The site on eukaryotic translation initiation factor 4E type 2, an mRNA cap-binding protein, poses a mixed chemical problem: exposed aromatic rings lie close to both basic and acidic side chains. A binder has to cover the rings without burying charges unpaired. All structures and binding effects described here come from a prediction model, not from laboratory measurement.

Target sequence: VSIEFSLKDDDSGDHDQDQVTPSSQQMVVPGAGEHPLQYNYTFWYSRRTPGRPASTQSYEQNIKQIGSFASVEQFWRFYSHMIRPGDLTGHSDFHLFKEGIKPMWEDDANKMGGKWIIRLRKGLASRCWENLILAMLGEQFMVGEEICGAVVSVRFQEDIISIWNKTASDQATTARIRDTLRRVLNLPPNTIMEYKTHTDSIKYSSFRFTYTVHDNKSS

Starting nanobody: EVQLVESGGGLVQPGGSLRLSCAASGVNLSGAPKGWFRQAPGKGREFVATHSIFDGEARTNYADSVKGRFTISRDNAGNSVYLQMNSLRAEDTAVYYCLFSPYFYLNDDREYNYWGQGTQVTVSS

Co-folded model of the target and the binder:
């Protein structure tokens, strides 16, 4: 049964939503005849009201777990019914993380890590998000267990995608992730890709590693 | 409006202790990341400690340079976060800034972080 949680919630609508499978006690497994993924993954959704004081709403109410999947078939069952990033409104985010890794920088898997960040003009997020998550599920990054998850953020003047890895200081790993992103995202010329440690995302001082995508495909 | 007001800084001898406080108003500090950064003269801001709660699980993180000496905590009743600093050393001298980051995922870092004005900690004999 499909779950269309994040964008079809209506304050006046029916709240009969399927329970999300808990990741701690009962792992999602591939169904009979399904094609297993290398890892289980969990989709999350978050939404904010810009300009509204945070004090009027519980912090945890801003992020919801959509569901977990273990196979190609289960992935498409979720994804084919999710609203695409380009159709989201407000400050909305989708998060796709390996099961057991929470989409927060303080998680044990993320706390020494960082992310490649790509800022996109409006109109590109849906295609770029899809290409990114398919590459992640298909293990295209070739960096062992370093990938933690990916995030797409819809904002007023631009959209942002990122991919998170465990070890920010591992330059060989971060470079391989960058190169794979360039190959799979088919980004416009001169798109800037920026790597930040998660603690740098909290502050603006420290190391940055920036890469520009060129029109020339020789790199 | 969101305000973070630090207090508890001062002059202390090496080996001494201080307790920093950060009182928040205009925001609910519930489970979102909150904590402390510091800035010594001539250096950039340095991570010190954070506390968050997600899905009922508390998480604390410390910079290696302060592990075992500093303890972050919160006061549910007062909407405050604290930093207990023990066994202070000269290299701990810095302005300490309270941080509140209302979004765990930090994908758009331009929009979210709230900082206090800072409180000076000086460790000197």
């Amino acid at each position: 049964v499909s779950i269309e949680f994040s964008l079809k919630d209506d304050d006046s609508g029916d709240h009969d939503q399927d329970q999300v499978t808990p990741s701690s006690q009962q792992m999602v497994v591939p169904g009979a005849g399904e094609h297993p993924l290398q890892y289980n993954y969990t989709f999350w959704y978050s939404r904010r009201t810009p300009g509204r004081p945070a004090s009027t709403q519980s912090y945890e109410q801003n992020i919801k777990q959509i569901g977990s999947f273990a196979s190609v078939e289960q992935f498409w069952r979720f994804y084919s019914h999710m609203i695409r990033p380009g159709d989201l409104t407000g400050h909305s985010d989708f998060h796709l993380f390996k099961e057991g890794i929470k989409p927060m920088w303080e998680d044990d898997a993320n706390k020494m890590g960082g992310k490649w960040i790509i800022r996109l003009r409006k109109g590109l997020a849906s295609r770029c998000w899809e290409n990114l998550i398919l590459a992640m599920l298909g293990e295209q990054f070739m960096v062992g267990e370093e990938i933690c998850g990916a995030v797409v953020s819809v904002r007023f003047q631009e959209d942002i995608i990122s991919i998170w890895n465990k070890t920010a200081s591992d330059q060989a790993t971060t470079a391989r992730i960058r190169d794979t992103l360039r190959r799979v995202l088919n980004l416009p010329p001169n798109t800037i890709m920026e790597y930040k440690t998660h603690t740098d995302s909290i502050k603006y001082s420290s190391f940055r590693f920036t890469y520009t995508v060129h029109d020339n495909k020789s790199s | 409006e969101v305000q973070l007001v630090e207090s508890g800084g001062g002059l202390v001898q090496p080996g001494g202790s201080l307790r920093l406080s950060c009182a928040a108003s205009g925001v609910n500090l519930s489970g979102a990341p909150k904590g402390w950064f510091r800035q010594a003269p001539g250096k950039g801001r340095e991570f010190v400690a954070t506390h968050s709660i997600f899905d009922g699980e508390a998480r604390t993180n410390y910079a290696d340079s302060v592990k075992g000496r500093f303890t972050i905590s919160r006061d549910n009743a007062g909407n405050s976060v604290y930093l207990q600093m023990n066994s202070l050393r000269a290299e701990d001298t810095a302005v300490y800034y309270c941080l509140f980051s209302p979004y765990f995922y930090l994908n758009d870092d331009r929009e979210y972080n709230y900082w206090g004005q800072g409180t000076q900690v000086t460790v000197s004999s």

Numbering is sequential along each chain, with no antibody scheme. At the outset, the binder's Phe54 in CDR2 rests against target Trp44, while CDR3 runs past target Trp105 and brings two aspartates to target Arg119, Arg155 and Lys196. Each variant is built on the current lead, initially this nanobody.

## Variant 1: positions 54, 103, 106 and 109

The variant with Phe54 to Asp, Tyr103 to Phe, Leu106 to Lys and Asp109 to Gly is predicted to lose a great deal of affinity. No reliable pose emerges. Charges replace hydrophobic groups that lay against target Trp44 and Trp105, and the carboxylate bridging target Arg119 and Lys196 disappears; any of these could be costly.

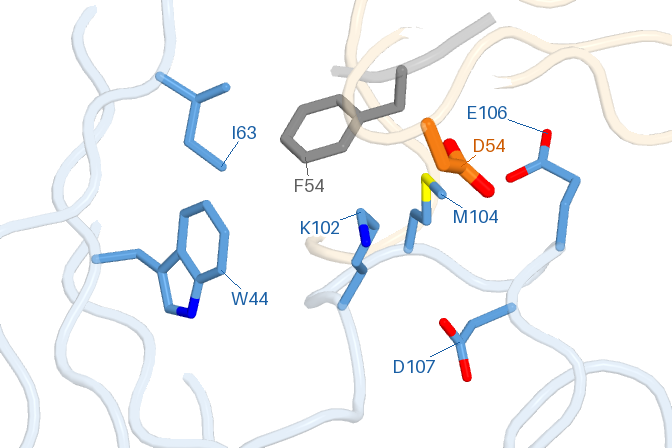
Phe54 to Asp laid onto the earlier pose, with the old side chain gray, the new one orange, and target residues including Trp44, Ile63 and Met104 blue. The close-ups each come from a single predicted structure, whose polar contacts are dashed; the discussion ignores those that don't recur across predictions.

## Variant 2: positions 107 and 113

Against the current lead, Asn107 to Asp with Asn113 to Tyr is computed to bind worse. The binder's Asn107 hydrogen-bonded to target Ser153, Ser162 and the Ile160 backbone, and its Asn113 to the backbone of target Ile202. The new geometry is uncertain, but aspartate lacks the amide's hydrogen-bond donor, which may matter here.

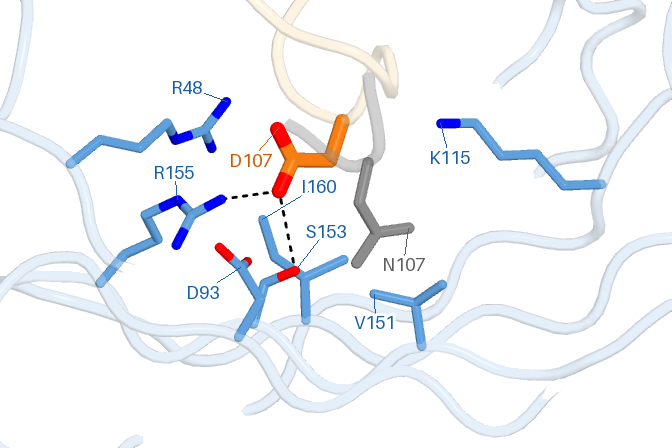
Asn107 to Asp near target Val151, Ser153 and Ile160.

## Variant 3: positions 28 and 104

Asn28 to Ser and Phe104 to Pro bring a predicted gain in complex formation, and both are carried forward. Ser28 gives up a contact with target Ser55. Pro104 keeps what phenylalanine had: packing against target Tyr59 and Met104, and a main-chain hydrogen bond with target Trp105. Proline may stiffen the loop usefully, although the pair is not separated. The binder also shifts, bringing its Leu99 onto target Trp105.

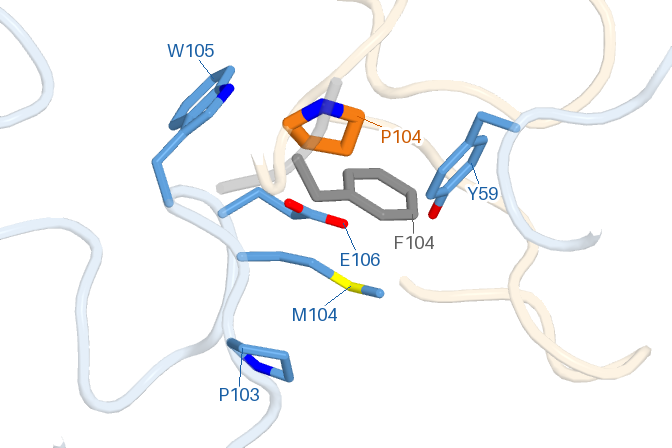
Phe104 to Pro beside target Tyr59, Met104 and Trp105.

## Variant 4: positions 52 and 106

The Ser52 to Arg, Leu106 to Phe variant is expected to lose affinity. Arg52 turns a hydrogen bond with target Glu106 into a salt bridge, and Phe106 lies against target Arg48 and Asp93, where leucine made little contact. However, the binder moves, and its Thr50 and Asn61 leave target Trp105 and Lys111, respectively. Fitting the larger side chains may cost more than it returns.

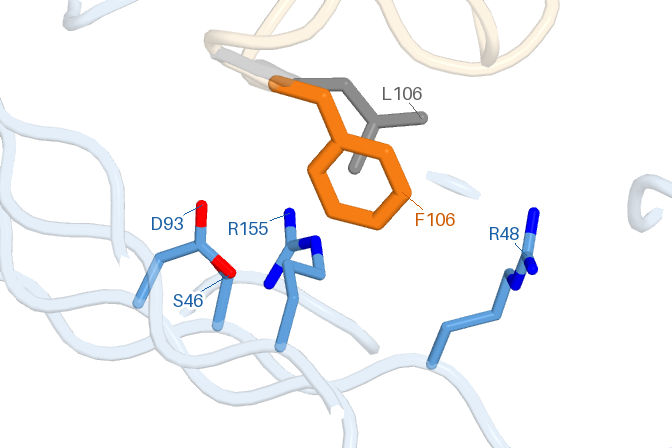
Leu106 to Phe near target Arg48, Asp93 and Arg155.

## Variant 5: positions 102 and 105

Compared with the current lead, Pro102 to Phe with Tyr105 to Phe is modelled as binding better, and takes its place. Position 102 only grazes target Tyr59 either way. Phe105 retains target Ser46, Tyr59, Asn62 and Ile63 as neighbours and adds His95, suggesting that this pocket may prefer a ring without a hydroxyl. Elsewhere, the binder's Arg59 gains a salt bridge to target Glu106.

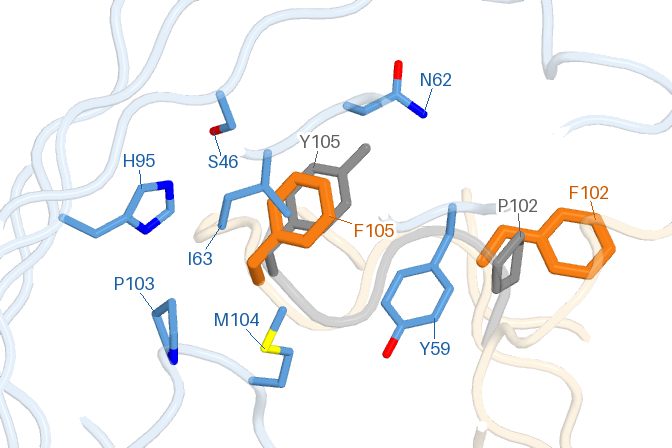
Tyr105 to Phe and Pro102 to Phe with target Tyr59, Ile63 and His95.

## Variant 6: positions 59 and 105

For Arg59 to Lys with Phe105 to Val, the predicted consequence is a large loss of binding. The complex cannot be placed with confidence. Valine is probably too short for the pocket that Phe105 filled, and lysine may not reproduce arginine's salt bridges to target Glu106 and Asp107.

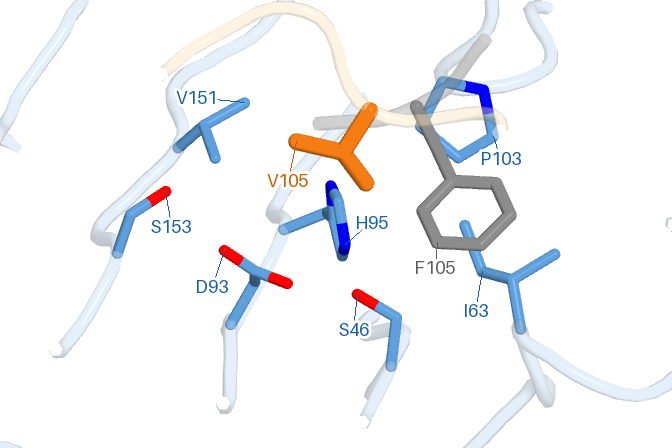
Phe105 to Val among target Ser46, Ile63 and His95.

## Variant 7: positions 31, 50, 106 and 107

With Gly31 to Asn, Thr50 to Ile, Leu106 to Phe and Asn107 to Arg, affinity is predicted to fall sharply. Lacking a dependable pose, we have only the old contacts. Asn107 fitted against target Val151, Ser153 and Ser162, where arginine would bring bulk and a positive charge near target Lys115. Ile50 might also crowd target Trp105.

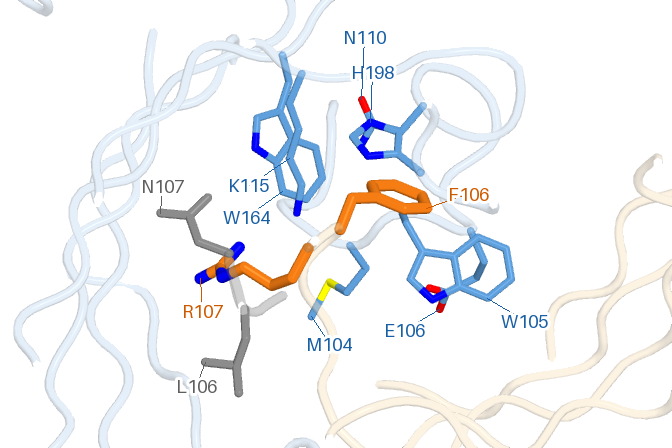
Asn107 to Arg and Leu106 to Phe laid onto the earlier pose, with target Trp105, Lys115 and Trp164.

## Variant 8: positions 29, 50, 102 and 112

Leu29 to Phe, Thr50 to Ala, Phe102 to Glu and Tyr112 to His are together computed to bind better than the current lead, and all are kept. Glu102 now hydrogen-bonds to the backbone of target Ala54, while Ala50 stays on target Trp105 and is joined there by the binder's Pro33. These may outweigh the losses: positions 29 and 112 release target Tyr59 and Arg48, and the binder's Arg59 loses its salt bridges. The contacts do not settle which substitution helps.

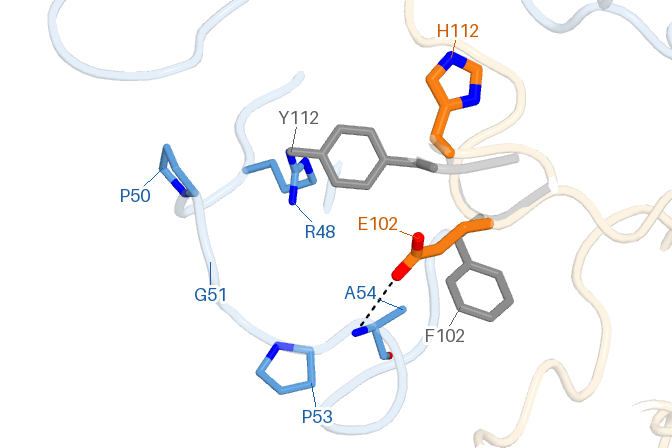
Phe102 to Glu and Tyr112 to His with target Arg48, Pro53 and Ala54.

## Variant 9: positions 107, 109, 110 and 111

Asn107 to Ala, Asp109 to Gln, Arg110 to Tyr and Glu111 to Gln produce a large modelled loss in complex formation. The hydrogen bonds to target Ser153 and Ser162 vanish, as do the salt bridges to target Arg119 and Lys196. In the shifted pose Tyr110 finds target Ser201, Ile202 and Lys203, apparently a poor exchange for that polar network.

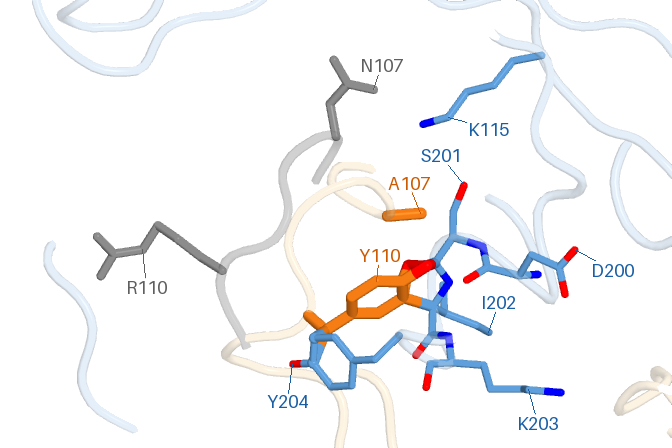
Asn107 to Ala and Arg110 to Tyr, with the old binder laid onto the new pose, near target Lys115, Ile202 and Lys203.

## Variant 10: positions 32, 56, 103 and 109

The variant carrying Ala32 to Asn, Gly56 to Ala, Tyr103 to Arg and Asp109 to Phe is expected to lose much of its affinity. Arg103 puts a positive charge beside target Arg48, where tyrosine had packed, and Asn32 loosens contact with target Tyr59. Phe109 lies against target Ile117, Arg119 and Glu194 but cannot form aspartate's salt bridges. Poorer charge matching is a plausible cause.

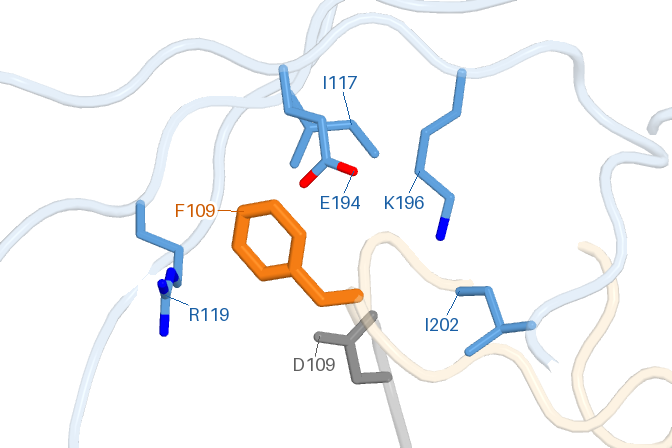
Asp109 to Phe among target Ile117, Arg119, Glu194 and Lys196.

## Variant 11: positions 55 and 103

Relative to the current lead, Asp55 to Lys with Tyr103 to Leu gives weaker predicted binding. Position 55 holds target Glu60 through its main chain, and that bond survives. Leu103 still touches target Asn62 but no longer Arg48, so the likelier cost is losing an aromatic face against that arginine.

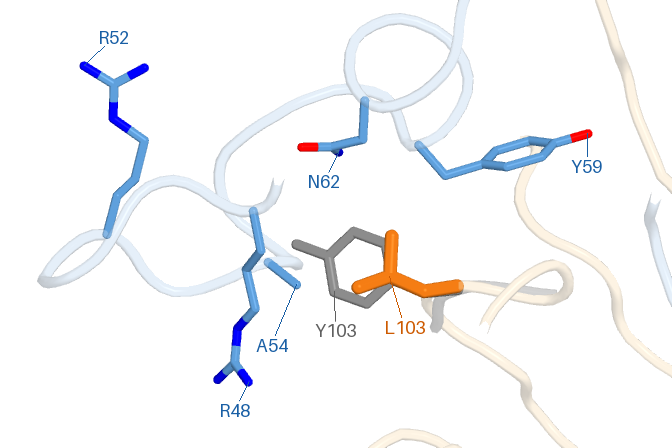
Tyr103 to Leu near target Arg48 and Asn62.

## Variant 12: positions 33 and 52

Pro33 to Asn and Ser52 to Val carry a heavy computed penalty for complex formation. No trustworthy arrangement is found. Pro33 had nestled among target Tyr59, Trp105 and Glu106, a fit asparagine may not match, and valine lacks the hydroxyl through which Ser52 bonded to that same glutamate.

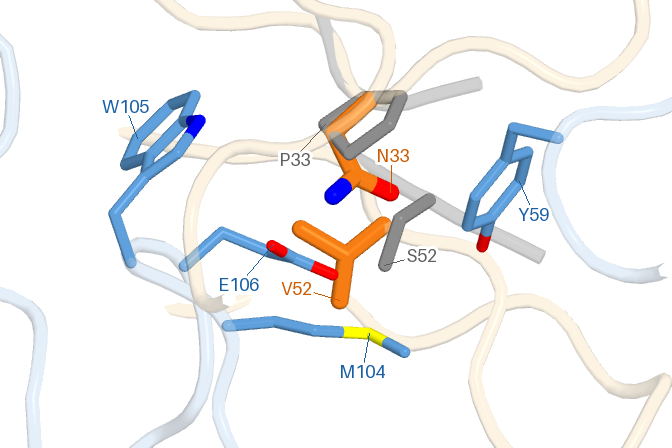
Ser52 to Val and Pro33 to Asn laid onto the earlier pose, with target Tyr59, Trp105 and Glu106.

## Variant 13: positions 103 and 110

The Tyr103 to Ser, Arg110 to Pro variant is predicted to bind far more weakly. Its pose is unresolved. Removing Arg110 should relieve repulsion from target Arg48, but Ser103 gives up the ring that lay against that residue, and proline may distort CDR3.

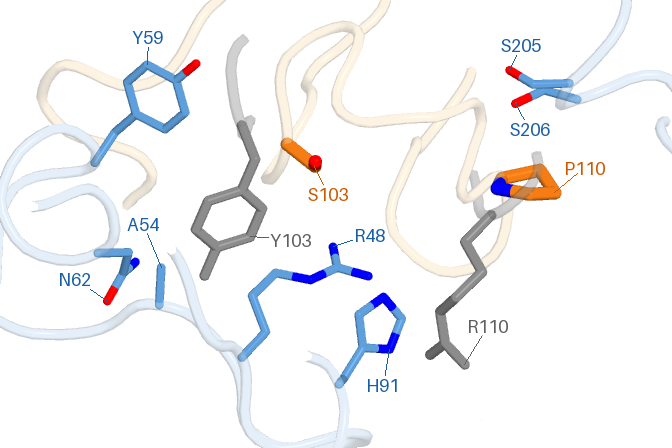
Arg110 to Pro and Tyr103 to Ser with target Arg48, Tyr59 and Asn62.

## Variant 14: positions 55, 99, 101 and 102

Set against the current lead, Asp55 to Leu, Leu99 to Ile, Ser101 to Ile and Glu102 to Gly give far worse modelled binding. The model settles on no convincing complex. Leu99 and Ser101 both touched target Trp105, the serine with a hydrogen bond, so branching near the backbone may crowd that ring. Gly102 also lacks the side chain that reached target Ala54.

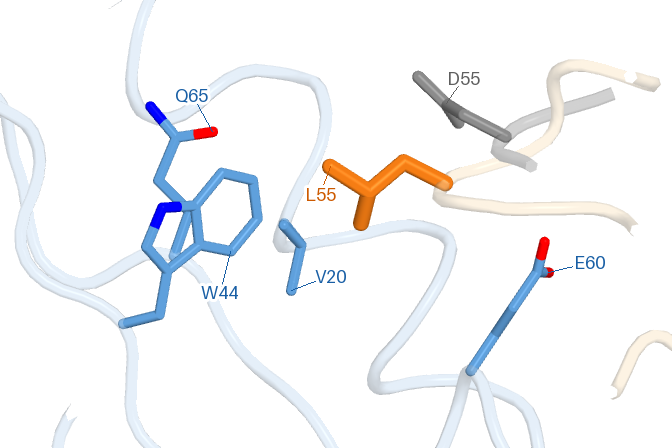
Asp55 to Leu near target Trp44, Glu60 and Gln65.

## Variant 15: positions 55 and 103

For Asp55 to Phe with Tyr103 to Trp, the expected effect on binding is a loss. Phe55 adds packing against target Glu60, and Trp103 extends tyrosine's contacts to target Ser46 and Arg47. Meanwhile the binder's Phe105 loses target Ser46, Asn62 and His95 and picks up Tyr59. The larger ring may be pushing Phe105 partly out of its pocket.

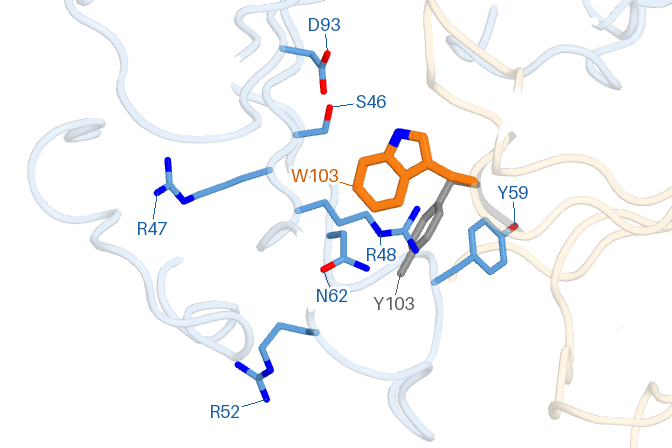
Tyr103 to Trp beside target Ser46, Arg47, Arg48 and Asn62.

## Variant 16: positions 54 and 102

With Phe54 to Pro and Glu102 to Asn, computed affinity drops steeply. Phe54 touched target Trp44, Tyr59, Glu60, Lys102 and Met104; proline keeps only Tyr59. The flanking binder residues lose their main-chain hydrogen bonds to target Tyr59 and Glu60, suggesting that this stretch of CDR2 is unseated. Asn102 also fails to keep the bond to target Ala54.

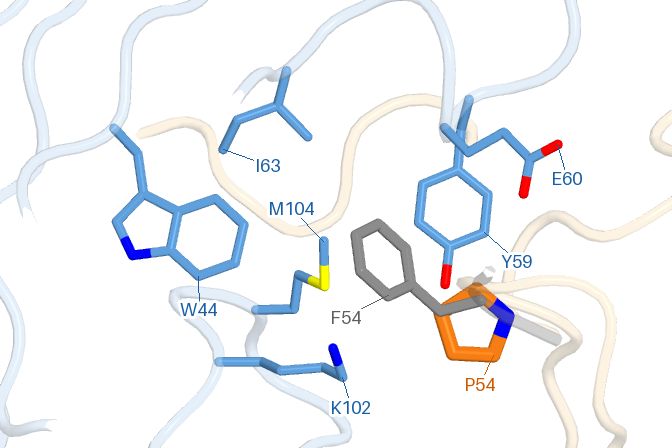
Phe54 to Pro among target Trp44, Tyr59, Glu60 and Met104.

## Variant 17: positions 50, 105, 110 and 111

Ala50 to Thr, Phe105 to Tyr, Arg110 to Asp and Glu111 to Asp are together predicted to bind far worse than the current lead. Thr50 regains target Glu106, but the binder's Pro33 leaves target Trp105, and its Tyr103 and Tyr105 both lack contact with target Asn62. Neither new aspartate finds a lasting partner. These modest changes do not fully explain so large a loss.

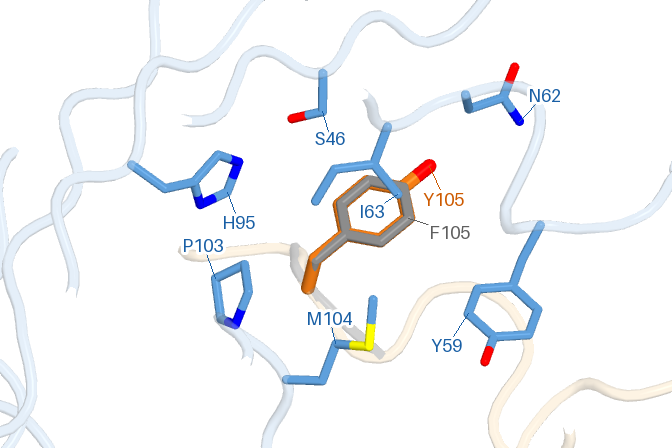
Phe105 to Tyr with target Ser46, Asn62, Ile63 and His95.

## The best design and what the target wants

Variant 8 is the best overall, with a confidently modelled interface and far better predicted binding than the start. Its net substitutions are Asn28 to Ser, Leu29 to Phe, Thr50 to Ala, Pro102 to Glu, Phe104 to Pro, Tyr105 to Phe and Tyr112 to His.

Final sequence: EVQLVESGGGLVQPGGSLRLSCAASGVSFSGAPKGWFRQAPGKGREFVAAHSIFDGEARTNYADSVKGRFTISRDNAGNSVYLQMNSLRAEDTAVYYCLFSEYPFLNDDREHNYWGQGTQVTVSS

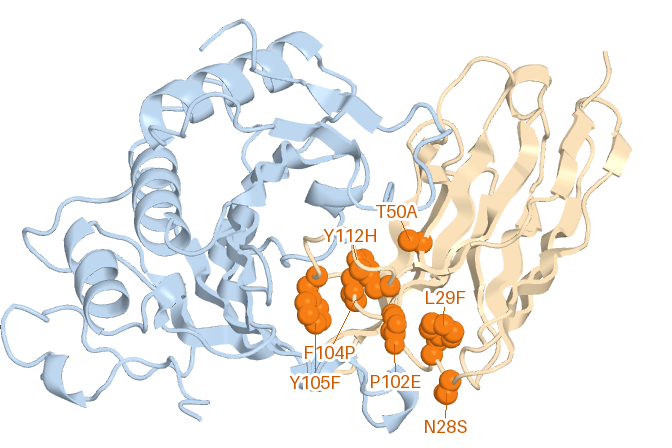
The whole final complex, with the target pale blue, the binder pale orange and side chains that differ from the start as orange spheres.

Because substitutions always came in groups, preferences at single positions are inferences. Around target Tyr59 and Trp105, the predictions favor compact binder residues: Pro33, Ala50, Ser101 and Pro104. They favor aromatic rings at binder position 54, against target Trp44 and Met104; at 103, where tyrosine meets target Arg48; and at 105, where phenylalanine fits beside target Ile63 and His95.

The favored polar groups each have a definite partner: Ser52 with target Glu106, Glu102 with the backbone of target Ala54, Asn107 with target Ser153 and Ser162, and Asp108 and Asp109 with the target's basic patch of Arg119, Arg155 and Lys196.

The predictions argue against shrinking the aromatic anchors, stripping that polar network, or placing a positive charge at binder position 103 or 107. They also discourage extra bulk at 52, 103 and 106, where new local contacts came with losses elsewhere in the interface.